Mutations in a nanobody designed against a Nocardioides zeae oxidoreductase

The target is the PPOX class F420-dependent oxidoreductase from Nocardioides zeae.

Target sequence: MAPTTPASPPVADEKYVVLTTFTKDGRPKPTPVWIVPFEGAAAVWTVRDSWKVKRVRASGRVQVQGSDVRGKRTHGPTYAGVGRLLDDETSARVAREVVRKYGLFGRLTVLGSRLRRGGAGTVGILLEVERAEG

Starting nanobody, numbered sequentially along the chain: QVQLQESGGGLVQAGGSLRLSCAASGRTDNVVAMGWFRQAPGTEREFVAAILTRTGTTYYADSVKGRFTISIDKAKNTVYLQMNSLKPEDTAVYYCAALEVGLSLVPYLYWGQGTQVTVSS

Predicted complex (target, then binder):
Amino acid sequence: MAPTTPASPPVADEKYVVLTTFTKDGRPKPTPVWIVPFEGAAAVWTVRDSWKVKRVRASGRVQVQGSDVRGKRTHGPTYAGVGRLLDDETSARVAREVVRKYGLFGRLTVLGSRLRRGGAGTVGILLEVERAEG
Amino acid sequence: QVQLQESGGGLVQAGGSLRLSCAASGRTDNVVAMGWFRQAPGTEREFVAAILTRTGTTYYADSVKGRFTISIDKAKNTVYLQMNSLKPEDTAVYYCAALEVGLSLVPYLYWGQGTQVTVSS
């Protein structure tokens, strides 16, 4: 039986993606991130005190594409749209989805980062993106 | 970069004990967990044990619980795997692993070269 909720974009099923955020003057800044399906869209979980978060707060413009672990090689279609920073409660739900998707490594990563940085040191970014057709 | 150096493997009789060591060097600031995996011929590499470097919290595969103990010496950036009550099925190459989580929050695994453990009956 098919689910009744809208499906997340296929890029949310990628193991790794490059999340591109943009400077004030429009220059792209790619960073590798984990991605999860989240509430009919996609979400990423990342360090709050980072340039990607500052850029999303400023403009919200994002692109995302499947990649290798370091973001050096990309594959598949590019998705483009808007990223929004999530509040602490919703960010915690994103972290739980990271644990669900990435298993043992997800659990170790979330726990290790929280112990090192505190719960407020990380944040979720909701990605409302669509395949960018050429 | 993180480099890992294992030691302590060898040949031991069933029921015996061995202690493996793994020293981490290089840029270890972002290593959040260390652990051990093993691989016997013809099998995929399997998880054995892990420890969170900050708190010492441990995780074990079911097949080794109660027999193996992972520990860490933070001052030396070295993890240990105490293997007791060894069985022939524990025979494998044991690999140390370090889990790096930097600012991207995408983890990267560094691997040692491996050390052979052989358990004879």

Every structure described here, and every gain, loss or lack of change, is computed rather than measured.

1. Arginine in place of Leu103, in the binder's CDR3, appears to improve predicted binding over the starting design. The leucine rests against target Val47, whereas the arginine forms a hydrogen bond to the backbone of target Asp49. That bond presumably outweighs the cost of bringing a positive charge near target Arg117. This variant becomes the reference, the best design so far, on which the next round builds.

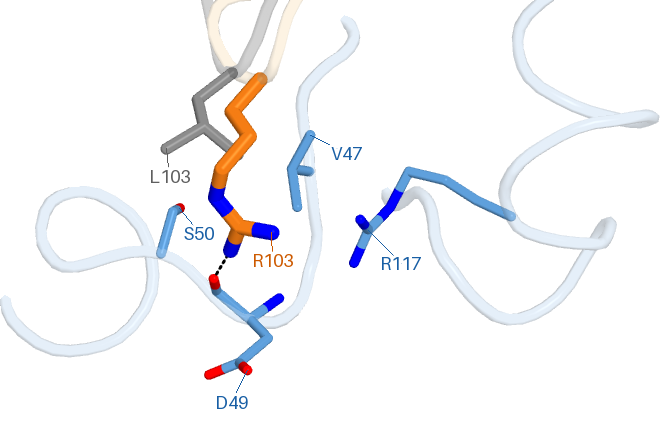
Arginine in place of Leu103 near target Val47, Asp49 and Arg117, with the old side chain gray, the new one orange and the target's residues blue. Each close-up shows one of several predicted models, with close polar atoms joined by dashes; a bond that most other predictions lack is treated as absent in the text.

2. The binder with phenylalanine in place of Arg103 is predicted to underperform the reference. The ring lies against target Val47 and removes the charge near target Arg117, but it cannot hydrogen bond to the Asp49 backbone. Both hydrophobic residues tried here trail arginine, which suggests that the polar contact matters, and Arg103 stays.

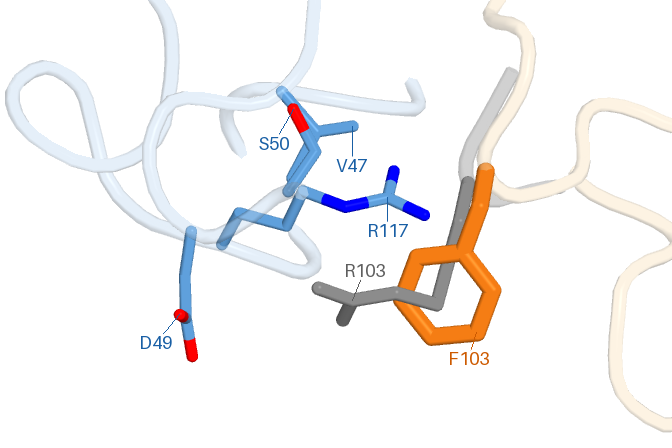
Phenylalanine in place of Arg103, with target Val47, Asp49 and Arg117.

3. For asparagine in place of Tyr108 together with glycine in place of Leu109, both in CDR3, the computed verdict is strongly unfavorable. In the reference, the tyrosine covers target Val69 and Arg70, and the leucine meets target Phe105. Neither new residue can be placed reliably. Lost side-chain surface and a more flexible loop are plausible causes, but the two mutations cannot be judged separately, and both are dropped.

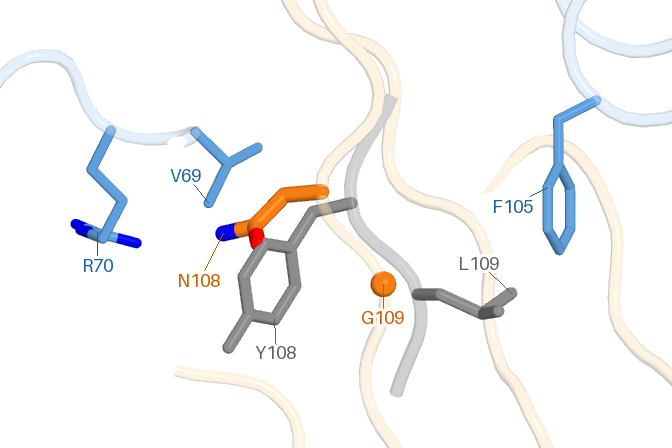
Asparagine in place of Tyr108 and glycine in place of Leu109, with target Val69, Arg70 and Phe105.

4. With phenylalanine in place of Tyr59, in CDR2, modelled target engagement improves relative to the reference. The ring keeps its contact with target Leu108 and exchanges Leu104 for Leu111 along the same helical stretch. Shedding the hydroxyl probably suits this leucine-rich surface. The mutation is carried forward, although binder Val32 loses target Gly112 and the charge of binder Arg54 now lies near target Arg116.

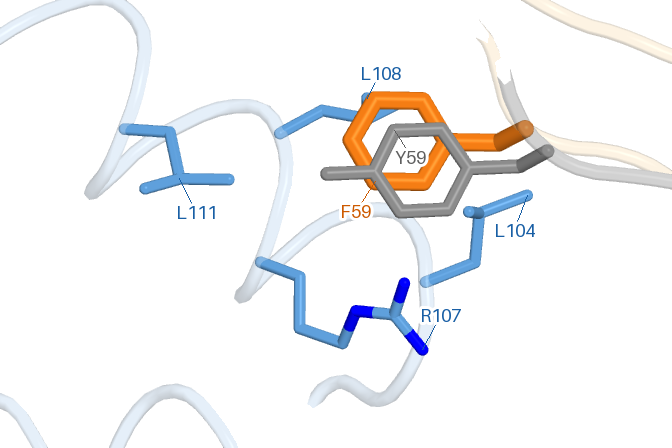
Phenylalanine in place of Tyr59, with target Leu104, Leu108 and Leu111.

5. Aspartate in place of Leu52, in CDR2, appears to impair predicted binding severely. The leucine only grazes target Leu108, Leu111 and Leu115, and the aspartate has similarly faint contact with Gly112 and Leu115. Binder Asn30 also loses its hydrogen bond to target Arg116. A carboxylate is probably costly beside so nonpolar a surface, even with little direct contact. Leu52 is retained.

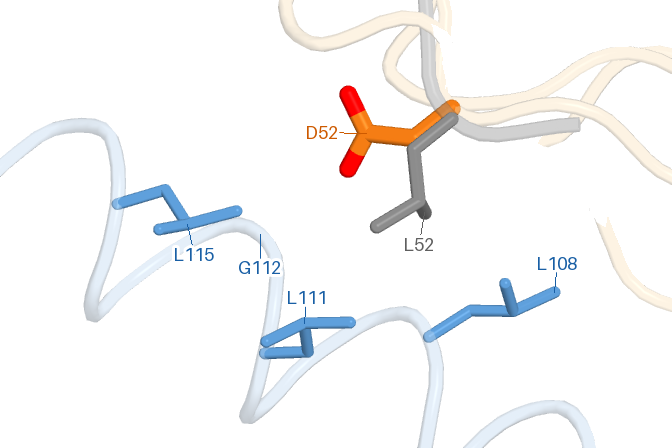
Aspartate in place of Leu52, with target Leu108, Leu111, Gly112 and Leu115.

6. The binder with serine in place of Gly102, in CDR3, is expected to fall far short of the reference. The glycine just brushes target Arg117, and the serine finds no consistent partner, so the contacts do not explain the loss. The loop may need a backbone shape that glycine adopts more easily. The reference is unchanged.

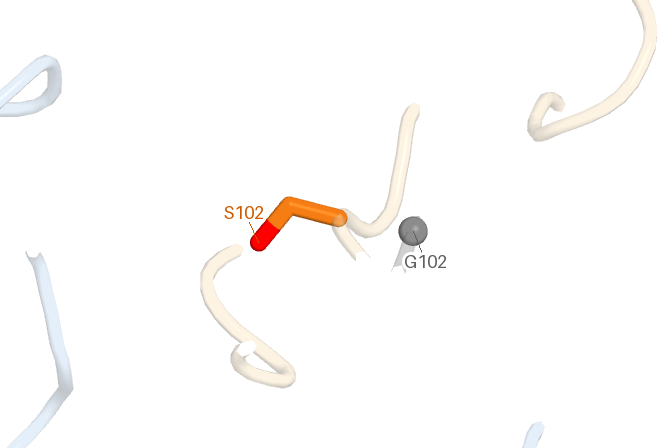
Serine in place of Gly102, with no target residue near enough to be drawn.

7. For tryptophan in place of Leu105, in CDR3, the predicted result is strongly unfavorable. The indole keeps the leucine's contacts with target Trp45, Thr46 and Val47, reaches Ser113 and donates a hydrogen bond to the Trp45 backbone. Further contacts appear elsewhere, but binder Val106 loses target Trp34. The larger ring may displace the loop in a way that added contacts cannot repay, and Leu105 stays.

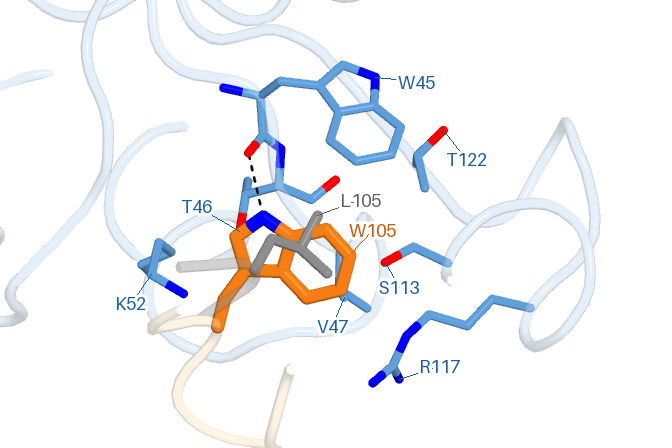
Tryptophan in place of Leu105, with target Trp45, Thr46, Val47 and Ser113.

8. Leucine in place of Arg54, in CDR2, raises computed target engagement above that of the reference. The arginine lies against target Arg116, pairing like charges, whereas the leucine settles on target Leu115. Relief of repulsion and a better hydrophobic match are the likely benefits. Binder Val32 also regains target Gly112, and binder Pro107 meets target Thr109. Leu54 joins the reference.

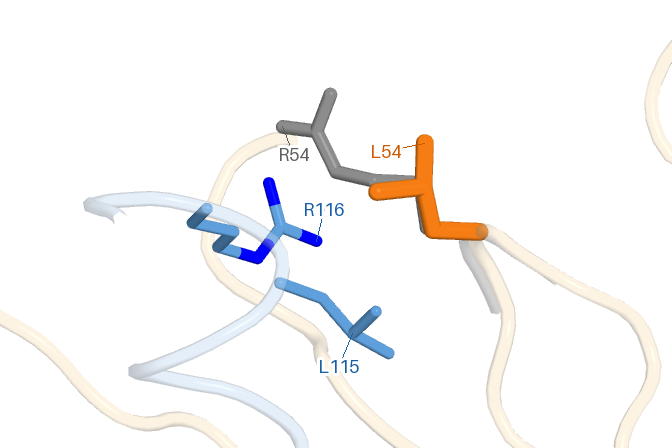
Leucine in place of Arg54, with target Leu115 and Arg116.

9. Valine in place of Thr55 in CDR2, combined with proline in place of Leu109 in CDR3, appears to improve predicted binding. The positions keep their respective partners, target Leu115 and Phe105, while binder Ala50 gains target Leu108 and binder Leu105 gains target Thr122. Valine replaces a hydroxyl with a methyl group beside a leucine, and proline may stiffen the loop. Neither mutation is tested alone, so the gain belongs to the pair, and both are kept.

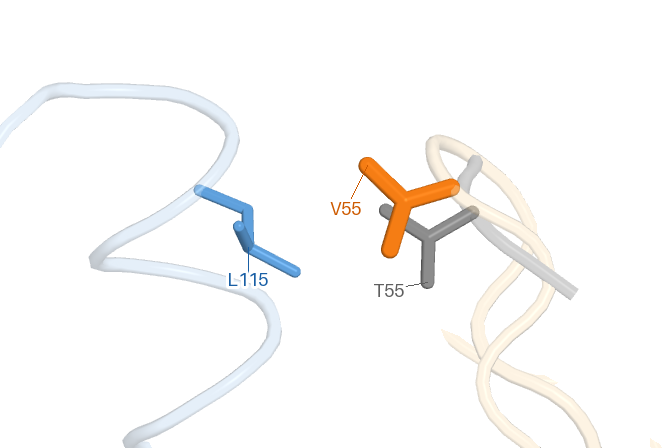
Valine in place of Thr55, with target Leu115.

10. The binder with valine in place of Ser104, in CDR3, is predicted to bind less well than the reference. The serine sits loosely among target Pro32, Val33, Trp45, Thr46 and Lys52, while the valine presses on Pro32. Binder Gly102 gains a backbone hydrogen bond to target Arg117, but binder Leu105 loses target Thr122. A branched side chain may nudge its neighbor out of position. Ser104 remains.

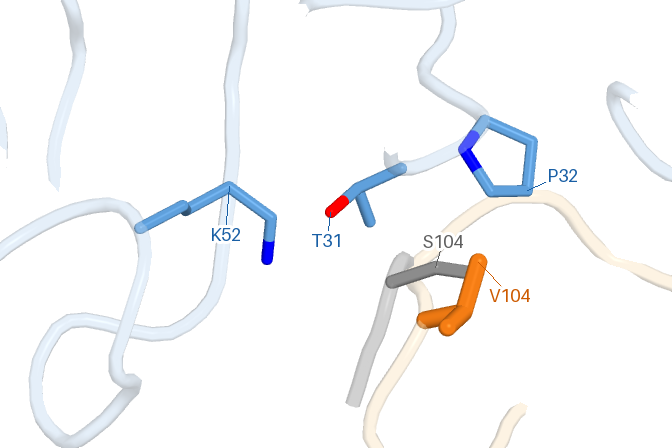
Valine in place of Ser104, with target Thr31, Pro32 and Lys52.

11. For asparagine in place of Val106 with tryptophan in place of Tyr108, both in CDR3, the computed verdict is strongly unfavorable. The valine nestles among target Tyr16, Val33 and Trp34. The asparagine keeps Val33 and hydrogen bonds to Trp34 and the Val69 backbone, but gives up Tyr16. The tryptophan, like the tyrosine, covers target Val69 and Arg70. Binder Leu105 and Pro109 lose target Thr122 and Phe105, respectively. Either an amide in a nonpolar site or the bulkier ring could be responsible, and neither is kept.

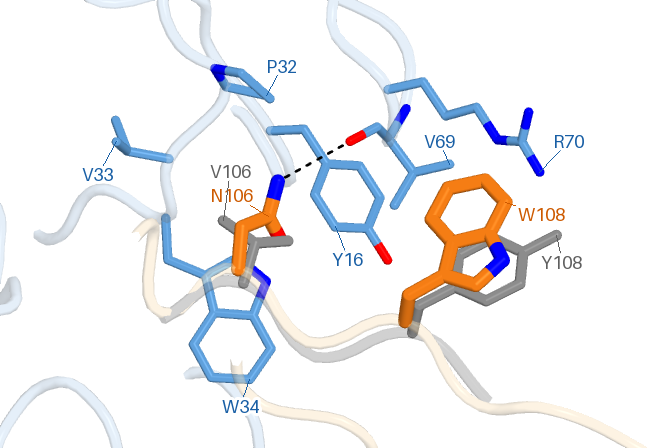
Asparagine in place of Val106 and tryptophan in place of Tyr108, with target Tyr16, Val33, Trp34, Val69 and Arg70.

12. With phenylalanine in place of Leu54, modelled target engagement is reduced. In the current reference the leucine touches both target Leu115 and Arg116, whereas the ring holds only Arg116. Although some contacts form elsewhere, CDR1 suffers: binder Asp29 loses its backbone hydrogen bond to target Arg116, and binder Val32 and Ala33 part from target Gly112 and Leu108. The ring may be too bulky for close seating on the helix, and Leu54 stays.

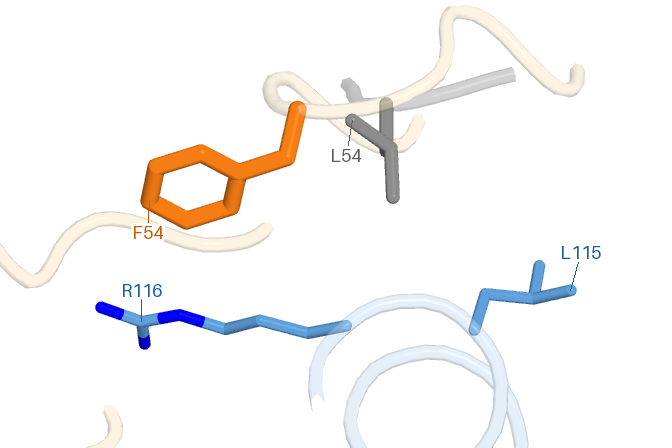
Phenylalanine in place of Leu54, with target Leu115 and Arg116.

13. Isoleucine in place of Leu105 appears to weaken predicted binding. It still meets target Trp45, Thr46 and Val47 but no longer reaches Thr122, and binder Pro109 loses target Phe105. A new backbone hydrogen bond from binder Gly102 to target Arg117 does not compensate. Taken with round 7, this suggests that the site selects for shape as well as hydrophobicity. Leucine is retained.

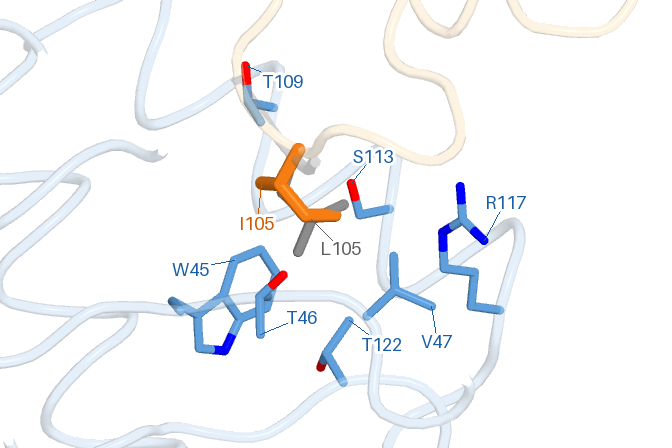
Isoleucine in place of Leu105, with target Trp45, Thr46, Val47 and Thr122.

14. The binder with valine in place of Pro107, in CDR3, is expected to underperform the reference by a wide margin. The valine keeps the proline's contacts with target Trp34 and Thr109 and adds Phe105, and new hydrogen bonds form nearby. However, binder Asp29, Val32 and Leu54 lose their contacts with target Arg116, Gly112 and Leu115, respectively. Proline may fix a loop shape that lets all three CDRs engage together, and it stays.

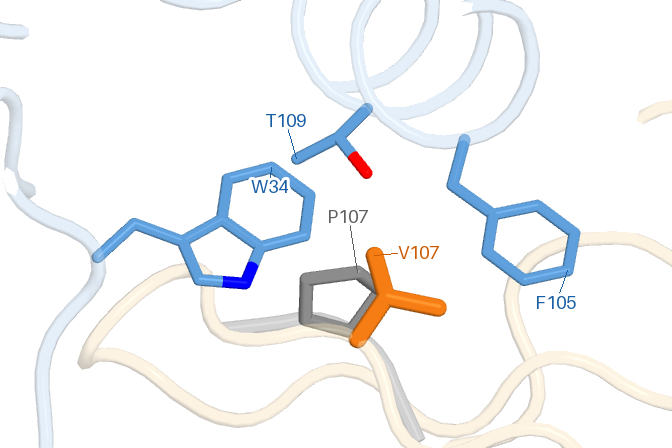
Valine in place of Pro107, with target Trp34, Phe105 and Thr109.

15. For glutamine in place of Tyr110, in CDR3, the predicted verdict is essentially neutral. The tyrosine only skims target Arg70, and the glutamine makes no lasting contact, so this position seems peripheral. Binder Leu105 loses target Thr122 here too, a caution against blaming earlier setbacks on that contact alone. The reference keeps Tyr110.

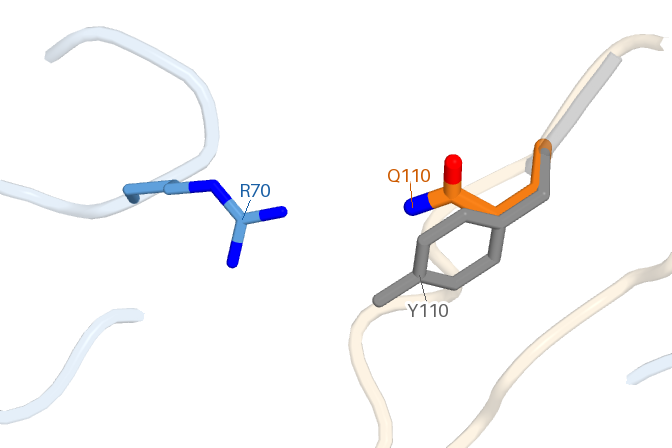
Glutamine in place of Tyr110, with target Arg70.

16. With tyrosine in place of Leu99, in CDR3, computed target engagement falls sharply. The leucine lies against target Leu108, whereas the tyrosine meets Phe105 instead. Binder Val32, Leu105 and Pro107 lose target Gly112, Thr122 and Thr109, respectively. Such scattered losses suggest that the larger side chain disturbs how the nanobody sits on the helix, and the mutation is discarded.

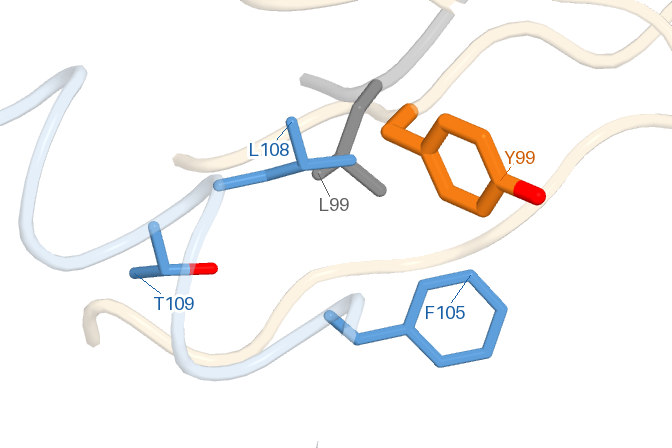
Tyrosine in place of Leu99, with target Phe105, Leu108 and Thr109.

The best design overall is the reference established in round 9, which differs from the start by Leu54, Val55, Phe59, Arg103 and Pro109. It is predicted to bind far better than the starting nanobody, and its interface is modelled with confidence.

Final sequence: QVQLQESGGGLVQAGGSLRLSCAASGRTDNVVAMGWFRQAPGTEREFVAAILTLVGTTFYADSVKGRFTISIDKAKNTVYLQMNSLKPEDTAVYYCAALEVGRSLVPYPYWGQGTQVTVSS

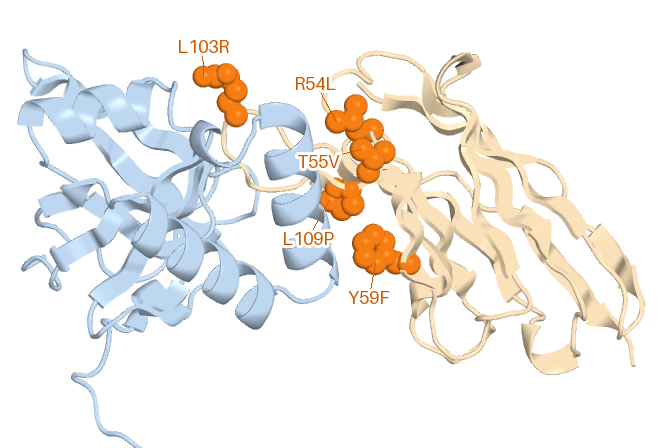
The whole final complex, with the target pale blue, the binder pale orange and the side chains that differ from the start as orange spheres.

The predictions favor a binder that covers the target's helical face, from Leu104 to Arg116, with well-fitted nonpolar side chains. Binder Phe59 and Leu99 meet target Leu108, binder Leu54 and Val55 meet target Leu115, and binder Pro109 meets target Phe105, although Val55 and Pro109 are supported only as a pair. The framework residues Phe37 and Phe47, never mutated here, also touch this face.

On the target's neighboring strands and loops, CDR3 carries the interface. The models prefer leucine at binder position 105, against target Trp45 to Val47, and arginine at 103, where it can bond to the backbone of target Asp49. Binder Val106, among target Tyr16, Val33 and Trp34, and binder Tyr108, over target Val69 and Arg70, seem worth preserving, though each is changed only alongside another mutation. Binder Gly102, Ser104 and Pro107 are favored too, probably for the loop shape they allow.

The predictions argue against aspartate at binder position 52, a positive charge at 54, and aromatic rings in place of the leucines at 54, 99 and 105. They also warn against judging a mutation by its new contacts alone, since variants that gain locally often lose contacts elsewhere and fare worse overall.